The target is TsaE, a tRNA threonylcarbamoyladenosine biosynthesis protein from Robiginitalea biformata.

Target sequence: MKSLDYSLSQIGEAARFILDNAHSKIVCFKGDLGAGKTTLIKEICTILEIEGQVQSPTFGIANEYTLMDSGESIFHLDCYRINCSEEALDFGIEEYLNNGKYVFIEWPDIVDSLLPEMRTEIVILLLNHESRRLTLKNFNT

Starting nanobody, numbered sequentially along its chain: QVQLQESGGGLVQAGGSLRLSCAVSGISVSKTKNYWYRQAPGKQRELVAIIARDDDTSYADSAKGRFTISRDNTKNTVYLQMDNLKPEDTAVYYCNALRLARDYWGQGTQVTVSS

Computed backbone of the complex, before any changes:
């Protein structure tokens, strides 16, 4: 388990910390509303130099981004509005989890039973108005 | 241009050992995360071992306690030491280097474990 305290002005450092230390491409983000999960994921995408977003057929639950250089995809799943794991199966979460690309998952608890054992978990704690603590844990098989 | 070349595969009896090497050129392995995957005939490719940039490691259940991933930054080479091999370990083994989101793959090396 590793941790980093960061301010919003240091969000690039936090994003690089995740990319450097995550063992899995399946990266889960936990934290309360307003903790900055989406903002941090967007900063990760900026570092990866995505060229654009492909409109999701799952009505905003799954977002696909294309890397500028390779044309390869990365995915962002926001499970906030999912009520049960059956809904995740209905939008095809298993295909996202098994394609070998980065998958960044917000609100992973409802789909925990569907997640692979080898995954990375990020917990973001709001310390004060400007600073957060991220904790990174790599789950081994 | 980045190139990965696996070597060290072959035929070995059950209970034996092999050390796979992945020679990397065009990028420093100190700046990558490195993976070993394997693919048995008729099966999907599966992850075997991971080494992060800080040399922290993770293993699939099938490899824990028997396989060891390591990296030599001076030789720009990634290794997979495989001990107590079983027929179920028979597969083509692929090394992978990940720089941010960009994957680089080797061509694979065959490992065959006879009973």
């Amino acid at each position: 388990m590793k941790s980093l305290d960061y301010s919003l002005s240091q969000i690039g450092e936090a994003a690089r910390f995740i990319l450097d230390n995550a063992h899995s491409k399946i990266v889960c983000f936990k934290g309360d509303l307003g903790a900055g999960k989406t903002t941090l994921i967007k900063e990760i995408c900026t570092i990866l130099e995505i060229e654009g977003q492909v409109q999701s057929p799952t009505f905003g639950i799954a977002n696909e981004y294309t890397l500028m250089d390779s044309g390869e995809s990365i995915f962002h799943l926001d499970c906030y509005r999912i009520n049960c794991s059956e809904e995740a199966l209905d939008f095809g979460i298993e295909e996202y989890l098994n394609n070998g690309k980065y998958v960044f998952i917000e609100w992973p608890d409802i789909v925990d039973s569907l997640l692979p054992e080898m995954r990375t978990e990020i917990v973001i704690l709001l310390l004060n108005h400007e600073s957060r603590r991220l904790t990174l844990k790599n789950f081994n098989t | 241009q980045v190139q990965l070349q696996e070597s060290g595969g072959g035929l070995v009896q059950a209970g034996g050992s092999l050390r796979l090497s992945c020679a990397v050129s065009g990028i420093s392995v100190s700046k990558t995360k490195n993976y070993w995957y394997r693919q048995a005939p008729g099966k999907q490719r599966e992850l075997v071992a991971i080494i992060a940039r800080d040399d922290d490691t993770s293993y699939a259940d099938s490899a824990k306690g028997r396989f060891t991933i390591s990296r030599d930054n001076t030789k720009n080479t990634v290794y997979l030491q495989m001990d107590n091999l079983k027929p179920e370990d028979t597969a083509v083994y692929y090394c992978n280097a990940l720089r941010l989101a960009r994957d680089y793959w080797g061509q694979g090396t065959q490992v065959t474990v006879s009973s």

All structures and effects of sequence changes described here were computed, and none was measured.

## Y35R in CDR1

The first variant, Y35R, gave a predicted loss against the starting design. It traded an aromatic ring for a flexible, positively charged side chain. Neither version could be placed reliably on the target, so no particular contact explained the loss.

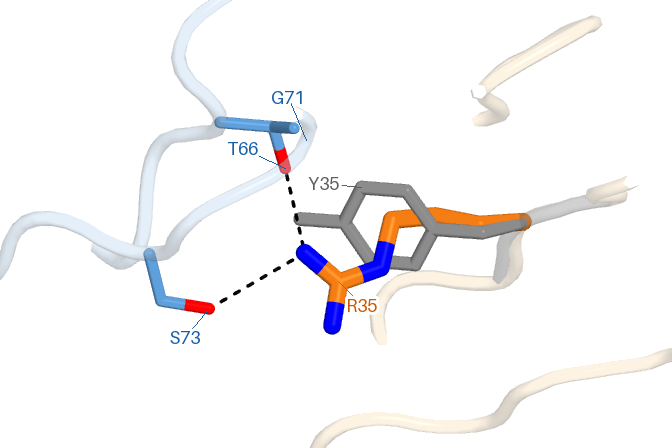
Y35R near target Thr66, Gly71 and Ser73, with the old binder overlaid on the new pose, the old side chain in gray, the new one in orange and target residues in blue. Each close-up shows one of several predicted models, with close polar atoms joined by dashes; the text follows the consensus of the predictions, so the two can differ.

## D56F in CDR2

D56F was also expected to reduce affinity. A small acidic side chain became a large hydrophobic one, but the binding geometry stayed too uncertain to say what either touched.

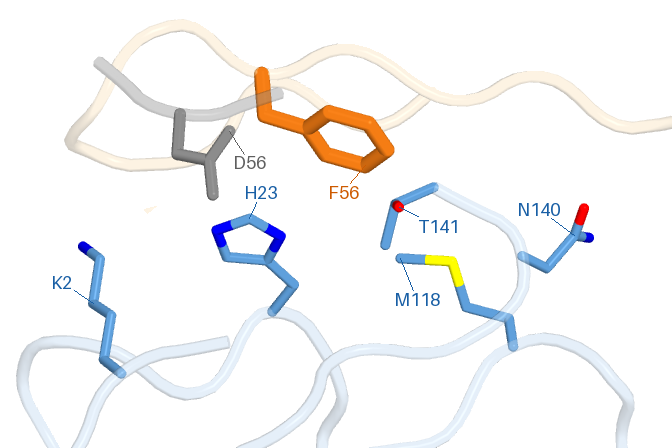
D56F with target Lys2, His23, Met118, Asn140 and Thr141.

## D103R in CDR3

Reversing a charge with D103R led to a predicted loss. The result suggested a preference for aspartate over arginine here, although neither structure was dependable enough to identify a partner on the target.

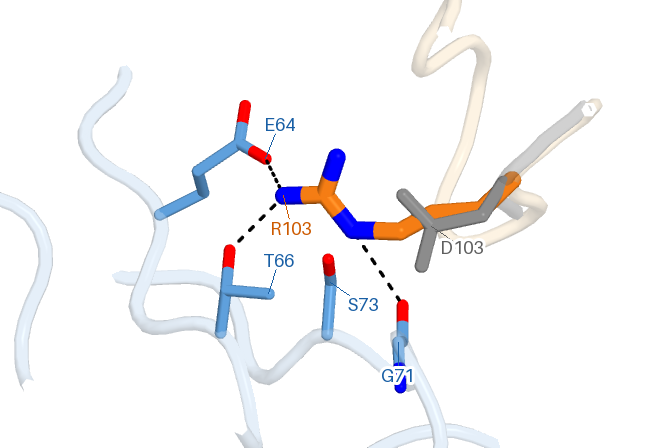
D103R near target Glu64, Thr66, Gly71 and Ser73, with the old binder overlaid on the new pose.

## S58V in CDR2

With S58V, predicted affinity fell below that of the starting design. Valine removed serine's hydroxyl and added a branch next to the backbone. The nanobody still had no settled position, leaving the cause open.

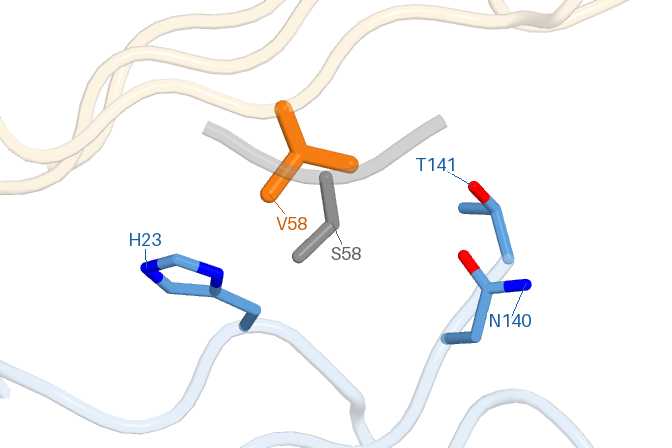
S58V with target His23, Asn140 and Thr141.

## R53I in CDR2

R53I left predicted affinity about the same. This variant did have a defined pose, in which the new isoleucine rested against Asp20 in a target helix. That contact brought no clear advantage, and the starting design remained the running best.

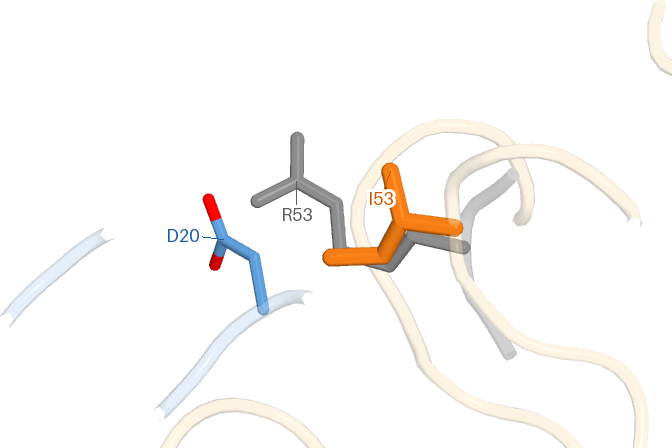
R53I beside target Asp20.

## S58T in CDR2

The conservative change S58T produced a predicted loss. Threonine keeps a hydroxyl but branches as valine does, so the two results together hinted that extra bulk near the backbone was unwelcome at binder position 58. There was no reliable pose in which to check that idea.

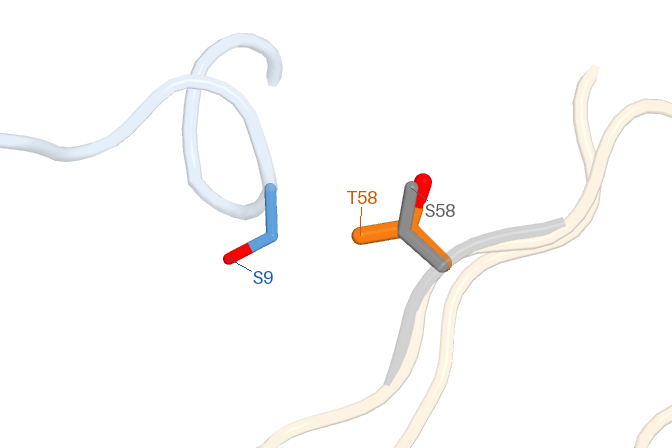
S58T near target Ser9, with the old binder overlaid on the new pose.

## Y59R in CDR2

Y59R brought a predicted gain and became the running best. The previously unsettled nanobody took up a defined position, with the backbone of its Arg59 hydrogen bonding to Asn140, near the target's C terminus.

Those bonds did not use the arginine side chain, so they were no evidence that the target needed a positive charge here. Removing the tyrosine ring may instead have let this stretch of backbone approach the target.

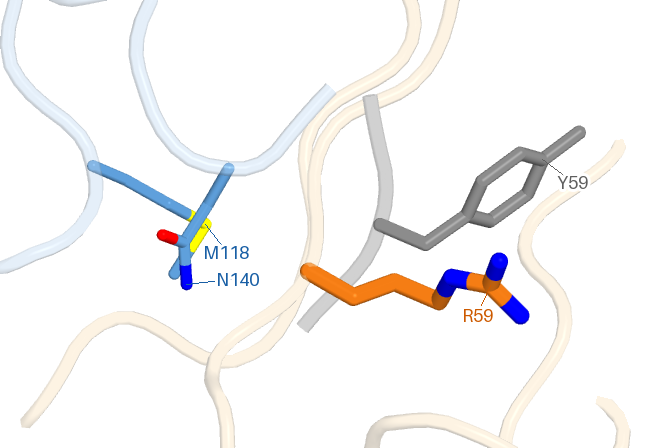
Y59R with target Met118 and Asn140.

## D103E in CDR3

Added to the Y59R design, D103E caused a large predicted loss. The binder's Asp103 had formed a salt bridge with Lys25 in a target loop, while also lying close to the target's negatively charged Glu72. With glutamate, the binding mode became uncertain.

Glutamate has the same charge as aspartate but is longer by a methylene group. That extra reach may have spoiled the pairing with the lysine or increased repulsion from the neighboring acid. Charge alone was apparently not enough.

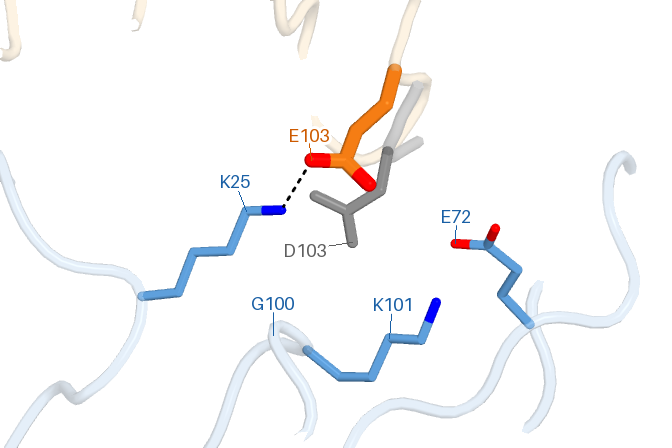
D103E with target Lys25, Glu72, Gly100 and Lys101.

## A52L in CDR2

A52L was expected to enhance affinity greatly, and the running best became A52L/Y59R. The binder's Ala52 had sat against target His23, whereas the larger leucine only grazed target Lys2, Asp20, Asn21 and His23.

The whole nanobody shifted, however. Its Leu47 and Ile50 now lay against target Thr141, and its Asp56 gained a salt bridge with target Lys2. In exchange, it gave up the packing of Tyr35 on target Lys25 and of Ile50 on target Met118, along with a hydrogen bond from Gln44 to target Asn98. The gain probably owed more to this new seating than to the leucine's own light contacts.

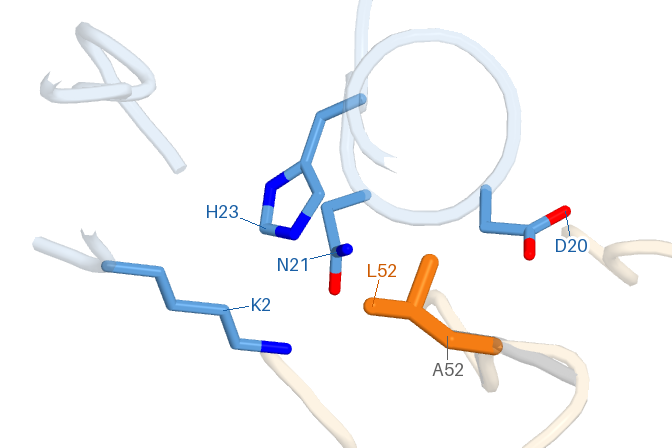
A52L with target Lys2, Asp20, Asn21 and His23, with the old binder overlaid on the new pose.

## R53K in CDR2

Exchanging one basic residue for another, R53K made no appreciable difference to predicted affinity. Arginine had formed a salt bridge with target Asp20, and lysine kept that bridge while also packing against the same residue. Either could serve the acidic partner, and the running best retained Arg53.

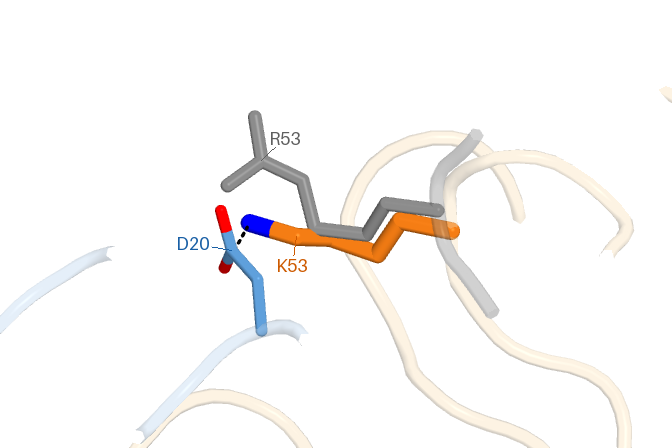
R53K beside target Asp20.

## L98G in CDR3

A large predicted loss followed L98G. The binder's Leu98 had leaned on target Lys25, whose long side chain offers a hydrocarbon surface as well as a charge. With glycine, the complex no longer had a well-defined arrangement. Removing the side chain probably left a gap, and it may also have made CDR3 too flexible.

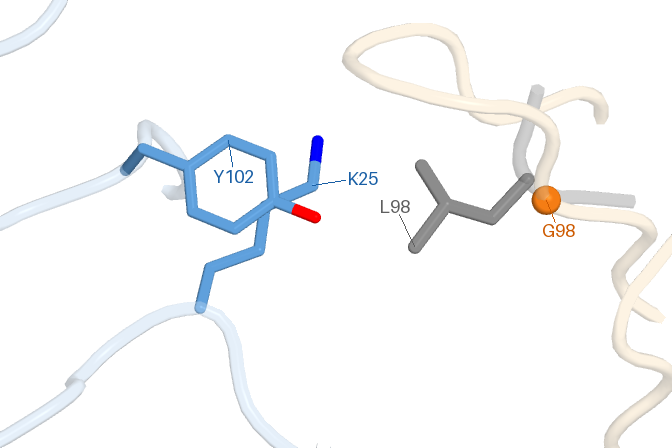
L98G with target Lys25 and Tyr102.

## L98I in CDR3

L98I gave a predicted gain and was carried forward, making A52L/Y59R/L98I the running best. Where leucine had touched target Lys25, isoleucine packed against target Tyr102. Elsewhere, binder Lys33 gained packing on target Asp20, and binder Leu52 settled against target Asn21 and His23, while binder Leu100 lost its contact with target Leu48.

Leucine and isoleucine are the same size and differ in where they branch. The new shape plausibly suited the tyrosine better and let the other binding loops sit more snugly.

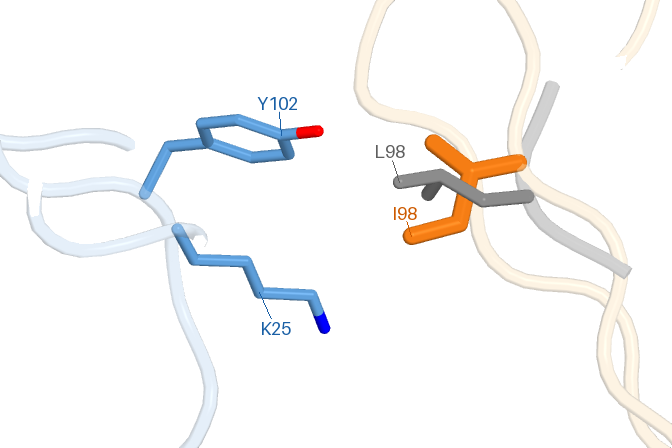
L98I with target Lys25 and Tyr102.

## R59A in CDR2

Trimming the side chain with R59A was predicted to be roughly neutral, so Arg59 stayed. In the current pose, both arginine and alanine only brushed target Thr141. This fitted the idea that the earlier gain came from removing tyrosine, although arginine might also have mattered more before the nanobody shifted.

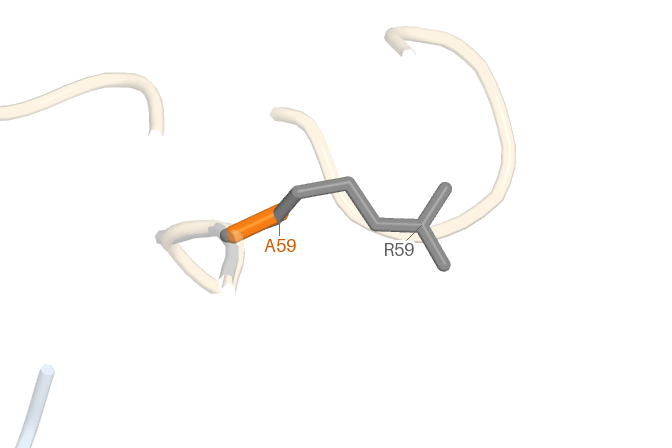
R59A, with no target residue close enough to be drawn.

## R53P in CDR2

Predicted affinity held about level with R53P, and the change was not kept. Arginine had both packed against target Asp20 and formed a salt bridge with it, while proline preserved only the packing. The bridge therefore seemed to contribute little overall, as can happen when water competes for charged groups, or a stiffer loop may have offset its loss.

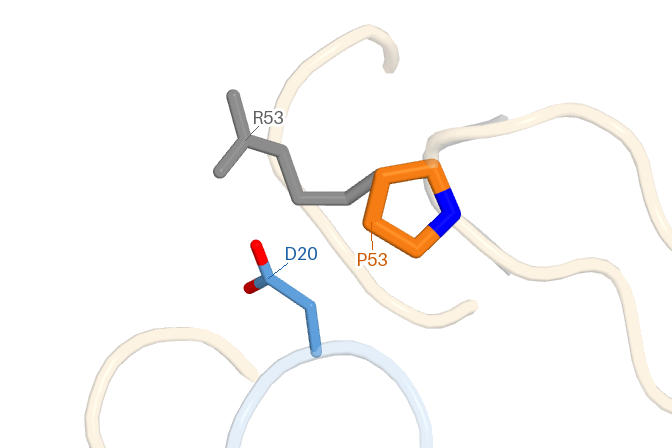
R53P beside target Asp20.

## D103G in CDR3

D103G was expected to reduce affinity sharply. It removed the carboxylate that paired with target Lys25, and the nanobody could no longer be positioned with confidence. This salt bridge appeared far less dispensable than the one at binder position 53, though glycine's flexibility may have added to the damage.

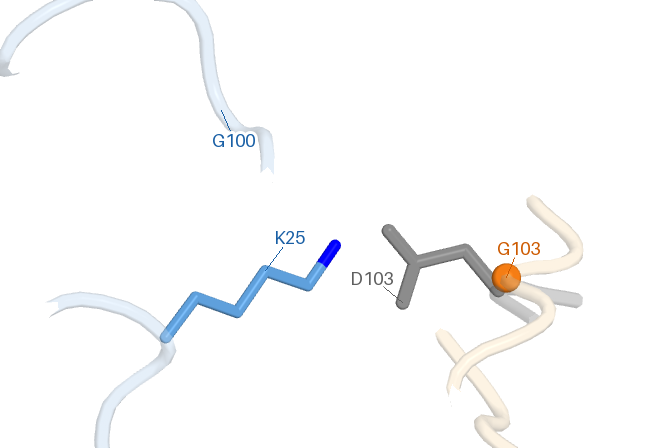
D103G with target Lys25 and Gly100.

## D103Y in CDR3

Placing an aromatic ring at the same site, D103Y likewise gave a large predicted loss. Tyrosine could not supply the negative charge for the bridge to target Lys25, and no dependable pose remained. Together with the glutamate and glycine variants, this suggested that the site needed both the charge and the short reach of aspartate.

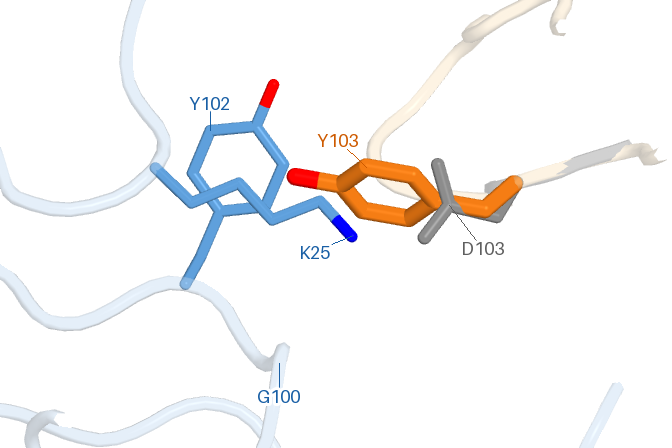
D103Y with target Lys25, Gly100 and Tyr102, with the variant overlaid on the earlier design's pose.

## K33M in CDR1

K33M resulted in a steep predicted loss. The binder's Lys33 had hydrogen bonded to the backbone of target Leu19 and Ala22 and to target Tyr102, while lying against target Asp20. With methionine, the binding mode was unresolved.

Methionine is similar to lysine in shape but lacks its charged amino group. Backbone carbonyls at the end of a helix are good partners for such a group, so losing these hydrogen bonds was the likely cause.

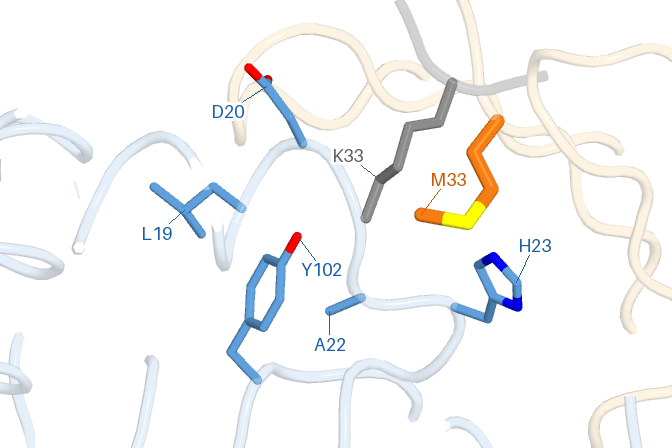
K33M with target Leu19, Asp20, Ala22, His23 and Tyr102.

## What this target wants from a binder

The best design overall was A52L/Y59R/L98I, with a confidently modelled interface and a large predicted gain over the start.

Final sequence: QVQLQESGGGLVQAGGSLRLSCAVSGISVSKTKNYWYRQAPGKQRELVAIILRDDDTSRADSAKGRFTISRDNTKNTVYLQMDNLKPEDTAVYYCNAIRLARDYWGQGTQVTVSS

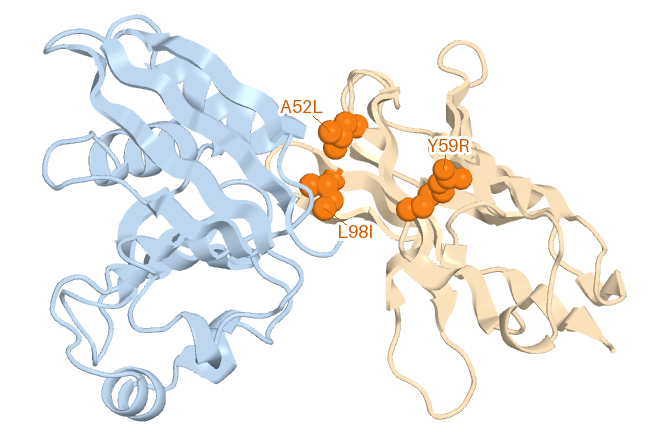
The final complex, with the target in pale blue, the binder in pale orange and the side chains changed by A52L/Y59R/L98I as orange spheres.

The predictions favored two precise polar anchors on the binder. One was lysine at position 33, donating hydrogen bonds where the target helix ends around Leu19 and Ala22. The other was aspartate at position 103, paired with target Lys25. Even close substitutes, methionine and glutamate respectively, brought large predicted losses.

Around these anchors, the predictions favored well-fitted hydrophobic side chains: leucine at binder position 52 against target Asn21 and His23, and isoleucine at 98 against target Tyr102. Binder Leu47 and Ile50 added packing on target Thr141. In the final model, binder Asp54 and Asp56 also paired with target Lys2, binder Arg102 paired with target Asp69, and binder Tyr35 hydrogen bonded to the backbone of target His23, but no variant tested those contacts in that pose.

Binder positions 53 and 59 were more forgiving, with lysine or proline tolerated at 53 and alanine at 59. The predictions argued most strongly against disturbing either anchor or putting glycine at 98. More tentatively, since the evidence came from uncertain poses, they also disfavored arginine at 35, phenylalanine at 56, valine or threonine at 58, and the original tyrosine at 59.